# Single-residue replacements in a nanobody designed against YtxJ

The target was the bacillithiol system redox-active protein YtxJ from Flavobacteriales.

Target sequence: MGLFNKLFNSDSTESKSGEGKKSTGDLPWIELNTLAQLDEIKERSKTKTQFIFKHSTRCGVSRMVISQFKKDYQLEESQADLYYLDLLNHRDISNGIASQFNVMHESPQLLVLKNGAVVKHDSHGGINNLNFETFI

Starting nanobody (numbered sequentially, not by an antibody scheme): QVQLQESGGGLVQPGGSLRLSCAASGFTFSSALMNWVRQAPEKGLEWVSAITAKGNETYYKDSVKGRFTVSRDNAKNTLYLQMNSLKPEDAAQYYCAKEDEYSTEEFPYRGQGTQVTVSS

Modelled complex:
């Protein structure tokens, strides 16, 4: 339950046409809810691009940014892993990201990991200007 | 420790203009995304506008787009809201607000507010 489920159940946006897509707002989110997952993400990034989206539902800009992100993100699960971090419940993981990857915390923030390191991070409206296909 | 002081409210006729100001202290203003929120009598807080720390991105509630302009002067630790083409529905107590992404409260840091009254 919790905020993670609310994000997956957001109302539809028009999806790209093609063979009958089942859900327009159902991105392949993986819940980031343990510190151990940071080590797993770092290791997986050596062979598959990892995205971490840090978000707070209590912030107006975060709501607008994630709404547009859901429309912009078109990668398949085979191309990249997409993690969601709920800042309200996981300050410890947020601190872990900042210290382990040497990236100053922002909210909302997207981090892109390849080869064990953050190769791109952006925040606020900058997230909505990224071309995600360039990172795979 | 966070201190926010709004000013510039008043009484205007429909179609009129006001410029609100917010003096900030007790935190690093130039590193904070800032918001304007408002509250009409017996209503909850309504988000109005936001501006990023550097001032390079601005966001607006749909009902105020094209009429309101948020800006900031980081050298003076001041946030502004220029309100044009004011409507009766804009009448409210206006607050300068700072978010805390780790808090369950929306906009836990607000000033005392400044009243905007729009009457014919």
């Amino acid at each position: 339950m919790g905020l993670f489920n609310k994000l997956f159940n957001s109302d539809s946006t028009e999806s790209k046409s093609g063979e009958g897509k089942k859900s327009t707002g159902d991105l392949p989110w993986i819940e980031l809810n343990t510190l151990a997952q940071l080590d797993e993400i770092k290791e997986r990034s050596k062979t598959k691009t990892q995205f971490i989206f840090k978000h707070s539902t209590r912030c107006g800009v975060s709501r607008m940014v994630i709404s547009q992100f859901k429309k912009d993100y078109q990668l398949e699960e085979s191309q990249a892993d997409l993690y969601y971090l709920d800042l309200l419940n996981h300050r410890d993981i947020s601190n872990g990201i900042a210290s382990q990857f040497n990236v100053m915390h922002e909210s909302p923030q997207l981090l892109v990991l390849k080869n064990g390191a953050v190769v791109k991070h952006d925040s606020h409206g900058g997230i909505n200007n990224l071309n995600f296909e360039t990172f795979i | 420790q966070v201190q926010l002081q709004e000013s510039g409210g008043g009484l205007v006729q429909p179609g009129g203009s006001l410029r609100l100001s917010c003096a900030a202290s007790g935190f690093t203003f130039s590193s904070a995304l800032m918001n304007w929120v408002r509250q009409a009598p017996e209503k909850g807080l309504e988000w109005v506008s936001a501006i990023t720390a550097k001032g390079n991105e601005t966001y607006y509630k749909d009902s105020v787009k094209g009429r309101f302009t948020v800006s900031r002067d980081n050298a003076k630790n001041t946030l502004y809201l220029q309100m044009n083409s004011l409507k009766p529905e804009d009448a409210a107590q206006y607050y300068c607000a700072k978010e805390d992404e780790y808090s369950t409260e929306e906009f836990p840091y607000r000033g005392q507010g400044t009243q905007v009254t729009v009457s014919s």

All structures were computational models, and the changes in binding estimated from them have not been checked by experiment.

## Y59F

The replacement Y59F removed the hydroxyl from a CDR2 tyrosine that lay against target V61 and M64 and hydrogen-bonded to the backbone of target G125. It was predicted to be beneficial, and the variant became the current lead. F59 kept the contacts with V61 and M64 and rested against G125 without the hydrogen bond. This largely nonpolar patch probably suited a plain phenyl ring, and the hydroxyl's bond may not have repaid the cost of removing it from water.

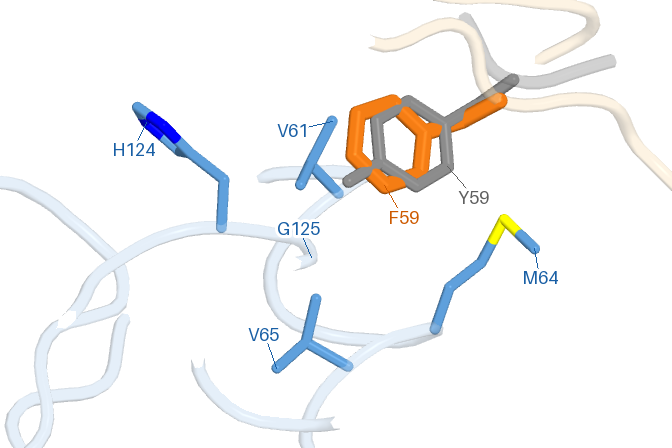
Y59F with the old side chain in gray, the new one in orange, and target V61, M64, V65, H124 and G125 in blue. These views use one predicted model apiece and draw its polar contacts as dashes; some don't hold up in repeat predictions, and the text doesn't count them.

## F59N

F59N put a small polar amide in place of the ring that touched target V61, M64 and G125. Binding was predicted to diminish sharply, and F59 was retained. The variant could not be placed reliably on the target, so its contacts were unknown. Asparagine was presumably too short and polar to cover the valine and methionine side chains.

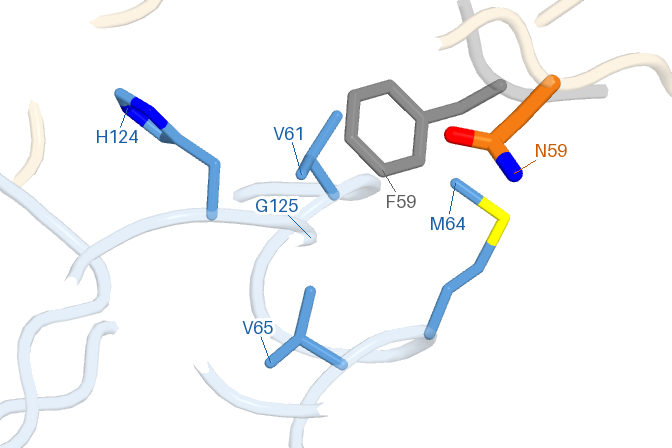
F59N beside target V61, M64, H124 and G125.

## Y102D

In CDR3, Y102D exchanged a tyrosine for aspartate. The tyrosine contacted target L87, R91, S94 and H105 and formed hydrogen bonds with S94 and H105. The replacement was predicted to be strongly deleterious and was not kept. D102 made a salt bridge with R91 but lost the other interactions. Neighboring nanobody E101 also lost its hold on target S56 and L87, and CDR2 contacts shifted. An ion pair apparently could not substitute for a ring that filled this site and may have steadied the loop.

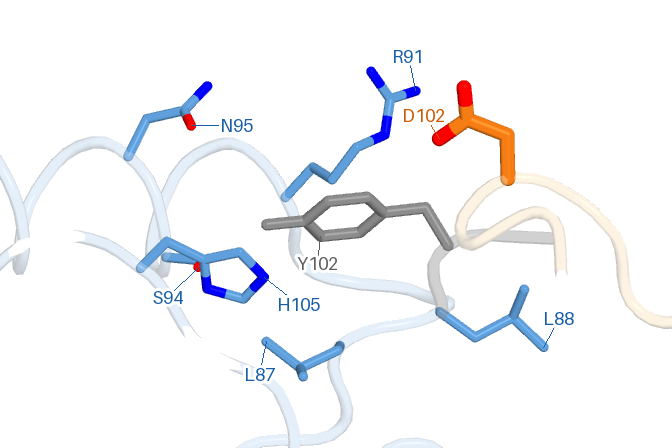
Y102D among target L87, R91, S94 and H105.

## E106P

E106P introduced proline at a CDR3 glutamate that lay against target R58 and formed a salt bridge with target R63. The predicted effect was neutral, and the current lead kept E106. Proline preserved the R58 contact without the salt bridge. That ion pair probably contributed little, as is common for charges that remain accessible to water.

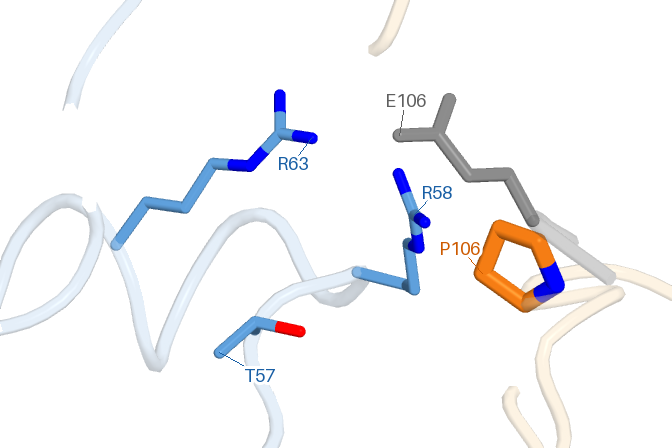
E106P near target T57, R58 and R63.

## E105D

E105D shortened an acidic CDR3 side chain that only grazed target R58. Predicted binding was essentially unchanged, and E105 stayed. D105 was just as marginally involved with R58, suggesting that side-chain length mattered little at this peripheral position when the charge was conserved.

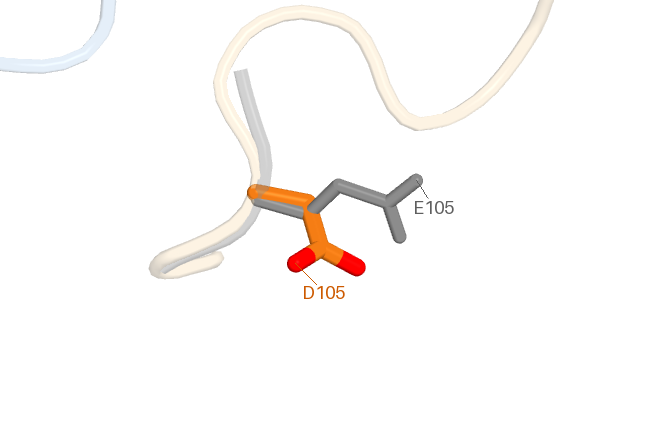
E105D, with no target residue close enough to be drawn.

## T104K

T104K placed a long, positively charged side chain at a CDR3 position whose backbone hydrogen-bonded to target R58. The replacement was predicted to boost binding, making Y59F/T104K the current lead. K104 kept the backbone bond and showed no new interaction, so the contacts did not explain the gain. One possibility was that lysine offset the negative charge of this glutamate-rich loop.

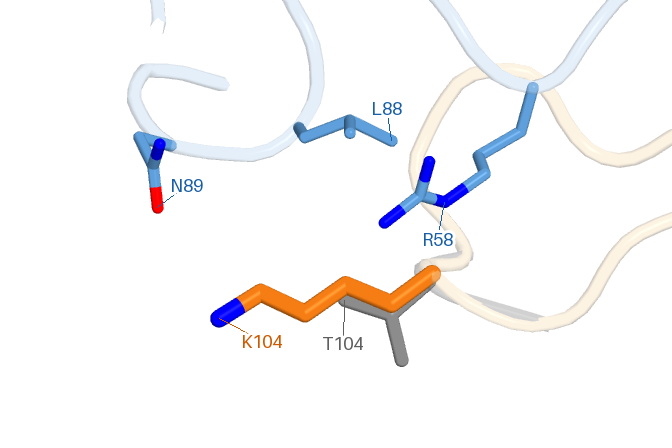
T104K alongside target R58, L88 and N89.

## E101L

E101L made a CDR3 glutamate hydrophobic. E101 touched target L87, H105 and S107, hydrogen-bonded to H105, and bonded through its own backbone to target S56. A large loss of binding was predicted, and the current lead was unchanged. L101 retained only the S107 contact, while nanobody E99 lost its contact with target C59. The site appeared to need a polar group able to pair with the histidine, which a branched hydrocarbon could not supply.

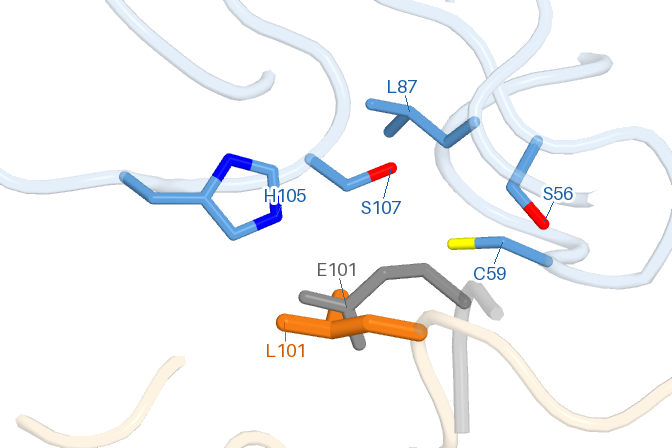
E101L with target S56, C59, L87, H105 and S107.

## L33H

In CDR1, L33H substituted an imidazole ring for a leucine side chain that contacted target V61 and H124 in the current lead. It was predicted to be highly deleterious, so L33 remained. H33 kept those contacts and added hydrogen bonds to H124 and the backbone of target S107, but nanobody F59 lost contact with target G125. The cost of burying a polar ring and disturbing nearby packing may have outweighed the new bonds.

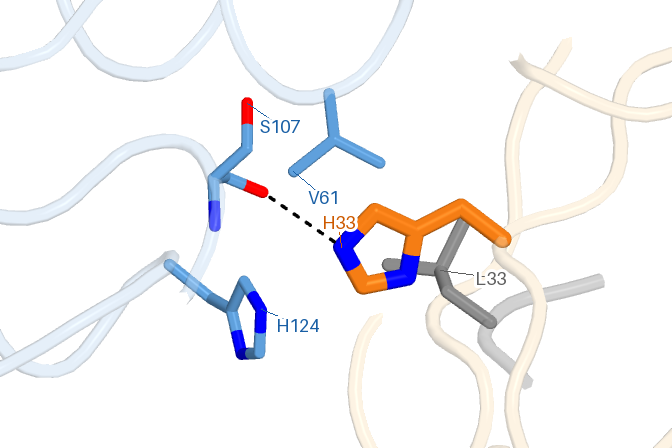
L33H next to target V61, S107 and H124.

## E99N

E99N shortened and neutralized a CDR3 residue that lay against target C59 and hydrogen-bonded to the backbone of target G60. The replacement was predicted to diminish binding and was not carried forward. N99 made only a glancing contact with C59 and no bond to G60. Asparagine probably lacked the reach to engage the start of this target helix, where exposed backbone NH groups would also tend to favor a negative charge.

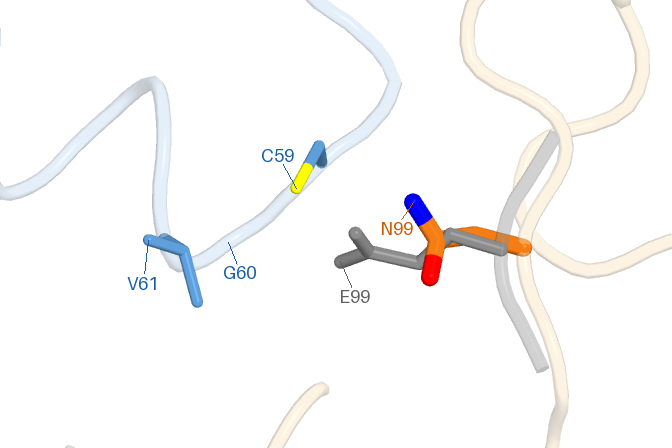
E99N near target C59, G60 and V61.

## E57T

E57T introduced a short, β-branched residue in CDR2, where glutamate rested on target G125 and hydrogen-bonded to the backbone of G125 and G126. Predicted binding fell steeply, and the current lead retained E57. T57 had no persistent contact with the target. Because glycines offer only their main chain, a long side chain ending in a hydrogen-bond acceptor was likely needed to reach them.

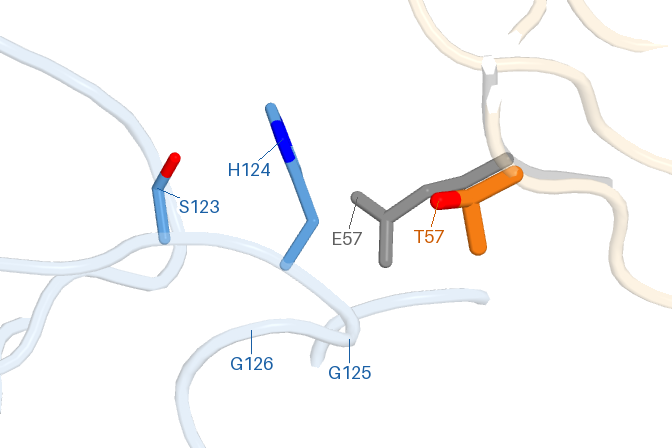
E57T beside target S123, H124, G125 and G126.

## L33I

L33I moved the branch point of the CDR1 side chain that touched target V61 and H124. The replacement was predicted to be neutral and was not adopted. I33 contacted H124 but no longer V61, while nanobody K104 gained a hydrogen bond to target N89. These changes may have canceled, or each may have been minor. Set against L33H, the result suggested that aliphatic character mattered more here than exact shape.

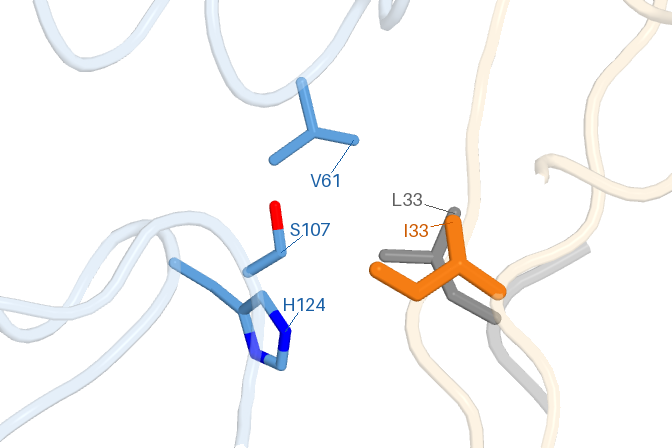
L33I with target V61, S107 and H124.

## F59M

F59M exchanged the CDR2 ring, which contacted target V61 and G125 in the current lead, for a flexible nonpolar chain. This was predicted to diminish binding greatly, and phenylalanine stayed. M59 touched only V61. Hydrophobicity alone therefore seemed insufficient: a flat, rigid ring probably spanned the gap between the V61 helix and G125 more effectively, with less flexibility to lose on binding.

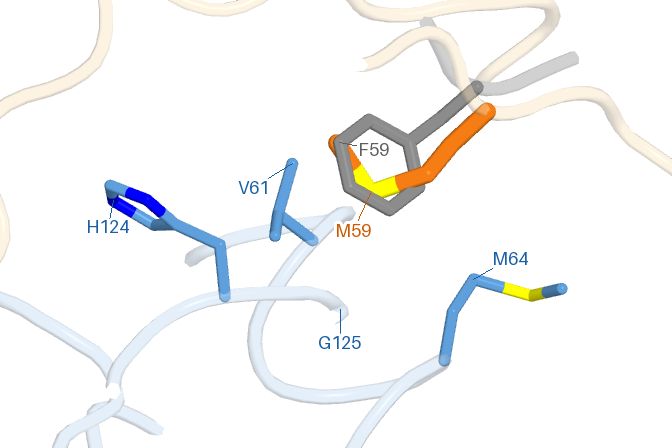
F59M near target V61, M64, H124 and G125.

## F107Y

F107Y added a hydroxyl to a CDR3 phenylalanine that only brushed target G60. The replacement was predicted to be strongly beneficial, and Y59F/T104K/F107Y became the current lead. Y107 hydrogen-bonded to the G60 backbone. Nanobody K104 gained a contact with target L88 and a hydrogen bond to target N89, although nanobody E57 fitted less closely against target G125. The hydroxyl probably turned a ring that was already nearby into an anchor for the loop. The N89 bond was a less convincing explanation by itself, having also appeared in the neutral L33I variant.

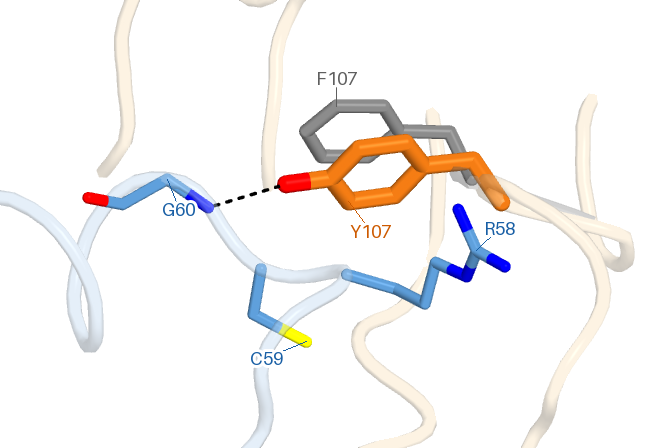
F107Y alongside target R58, C59 and G60.

## F59W

F59W enlarged the CDR2 ring, which now lay against target V61, H124 and G125. The predicted effect was deleterious, and F59 was kept. W59 contacted V61, H124 and target M64, but not G125. The penalty was milder than with asparagine or methionine, consistent with a site that preferred an aromatic residue but accommodated the bulky indole less well than a phenyl ring.

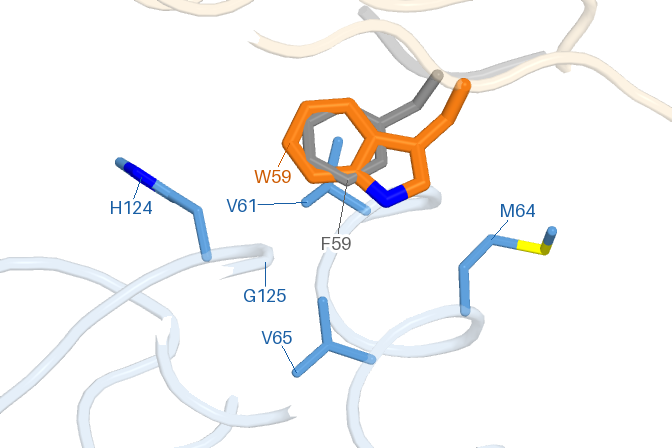
F59W among target V61, M64, V65, H124 and G125.

## A50Y

A50Y placed a large aromatic residue at a CDR2 alanine that had only marginal contact with target V61. It was predicted to be severely deleterious, leaving the current lead in place. Y50 reached V61 and target M64, and nanobody E99 regained a bond to the target G60 backbone that the current lead lacked. However, nanobody W47, F59 and K104 lost their contacts with target G60, V61 and L88, respectively. The tyrosine likely crowded an occupied surface and displaced its neighbors.

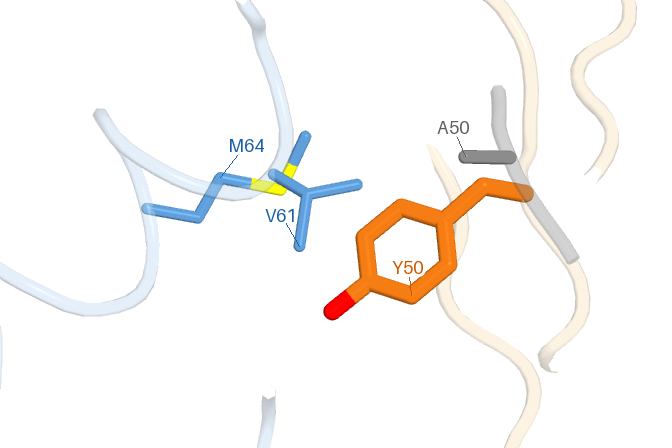
A50Y next to target V61 and M64.

## Y59F/T104K/F107Y

The best design overall carried Y59F/T104K/F107Y, a combination predicted to boost binding greatly over the starting nanobody.

Final sequence: QVQLQESGGGLVQPGGSLRLSCAASGFTFSSALMNWVRQAPEKGLEWVSAITAKGNETFYKDSVKGRFTVSRDNAKNTLYLQMNSLKPEDAAQYYCAKEDEYSKEEYPYRGQGTQVTVSS

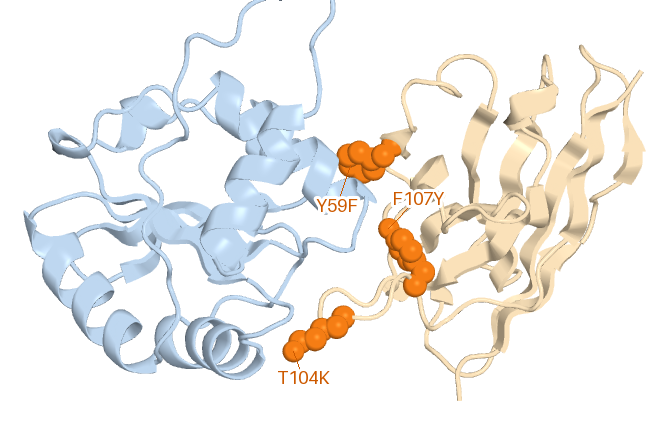
The final complex, with the target in pale blue, the nanobody in pale orange and the Y59F/T104K/F107Y side chains as orange spheres.

At the target surface formed by V61, M64, H124 and G125, the predictions favored closely fitting nonpolar residues. Nanobody position 59 did best with phenylalanine, position 33 accepted leucine or isoleucine, and position 50 fared far better with alanine than with tyrosine. Nanobody W47 and T52 also contacted this surface but were not varied.

Around that patch, the predictions favored polar groups long enough to reach the target backbone: nanobody E57 for G125, E99 near C59 and G60, and the Y107 hydroxyl for G60. The site around target L87, S94 and H105 was best served by keeping nanobody E101 and Y102, which combined close packing with hydrogen bonds. Lysine was preferred to threonine at nanobody position 104, beside target R58, L88 and N89, whereas positions 105 and 106 tolerated the replacements tried.

The models argued against losing the ring at nanobody position 59 or 102, shortening the glutamates at 57, 99 and 101 into uncharged residues, placing histidine at 33, and adding bulk at 50 or 59. New hydrogen bonds, salt bridges or nonpolar contacts often failed to improve predicted binding when they came at the expense of established packing.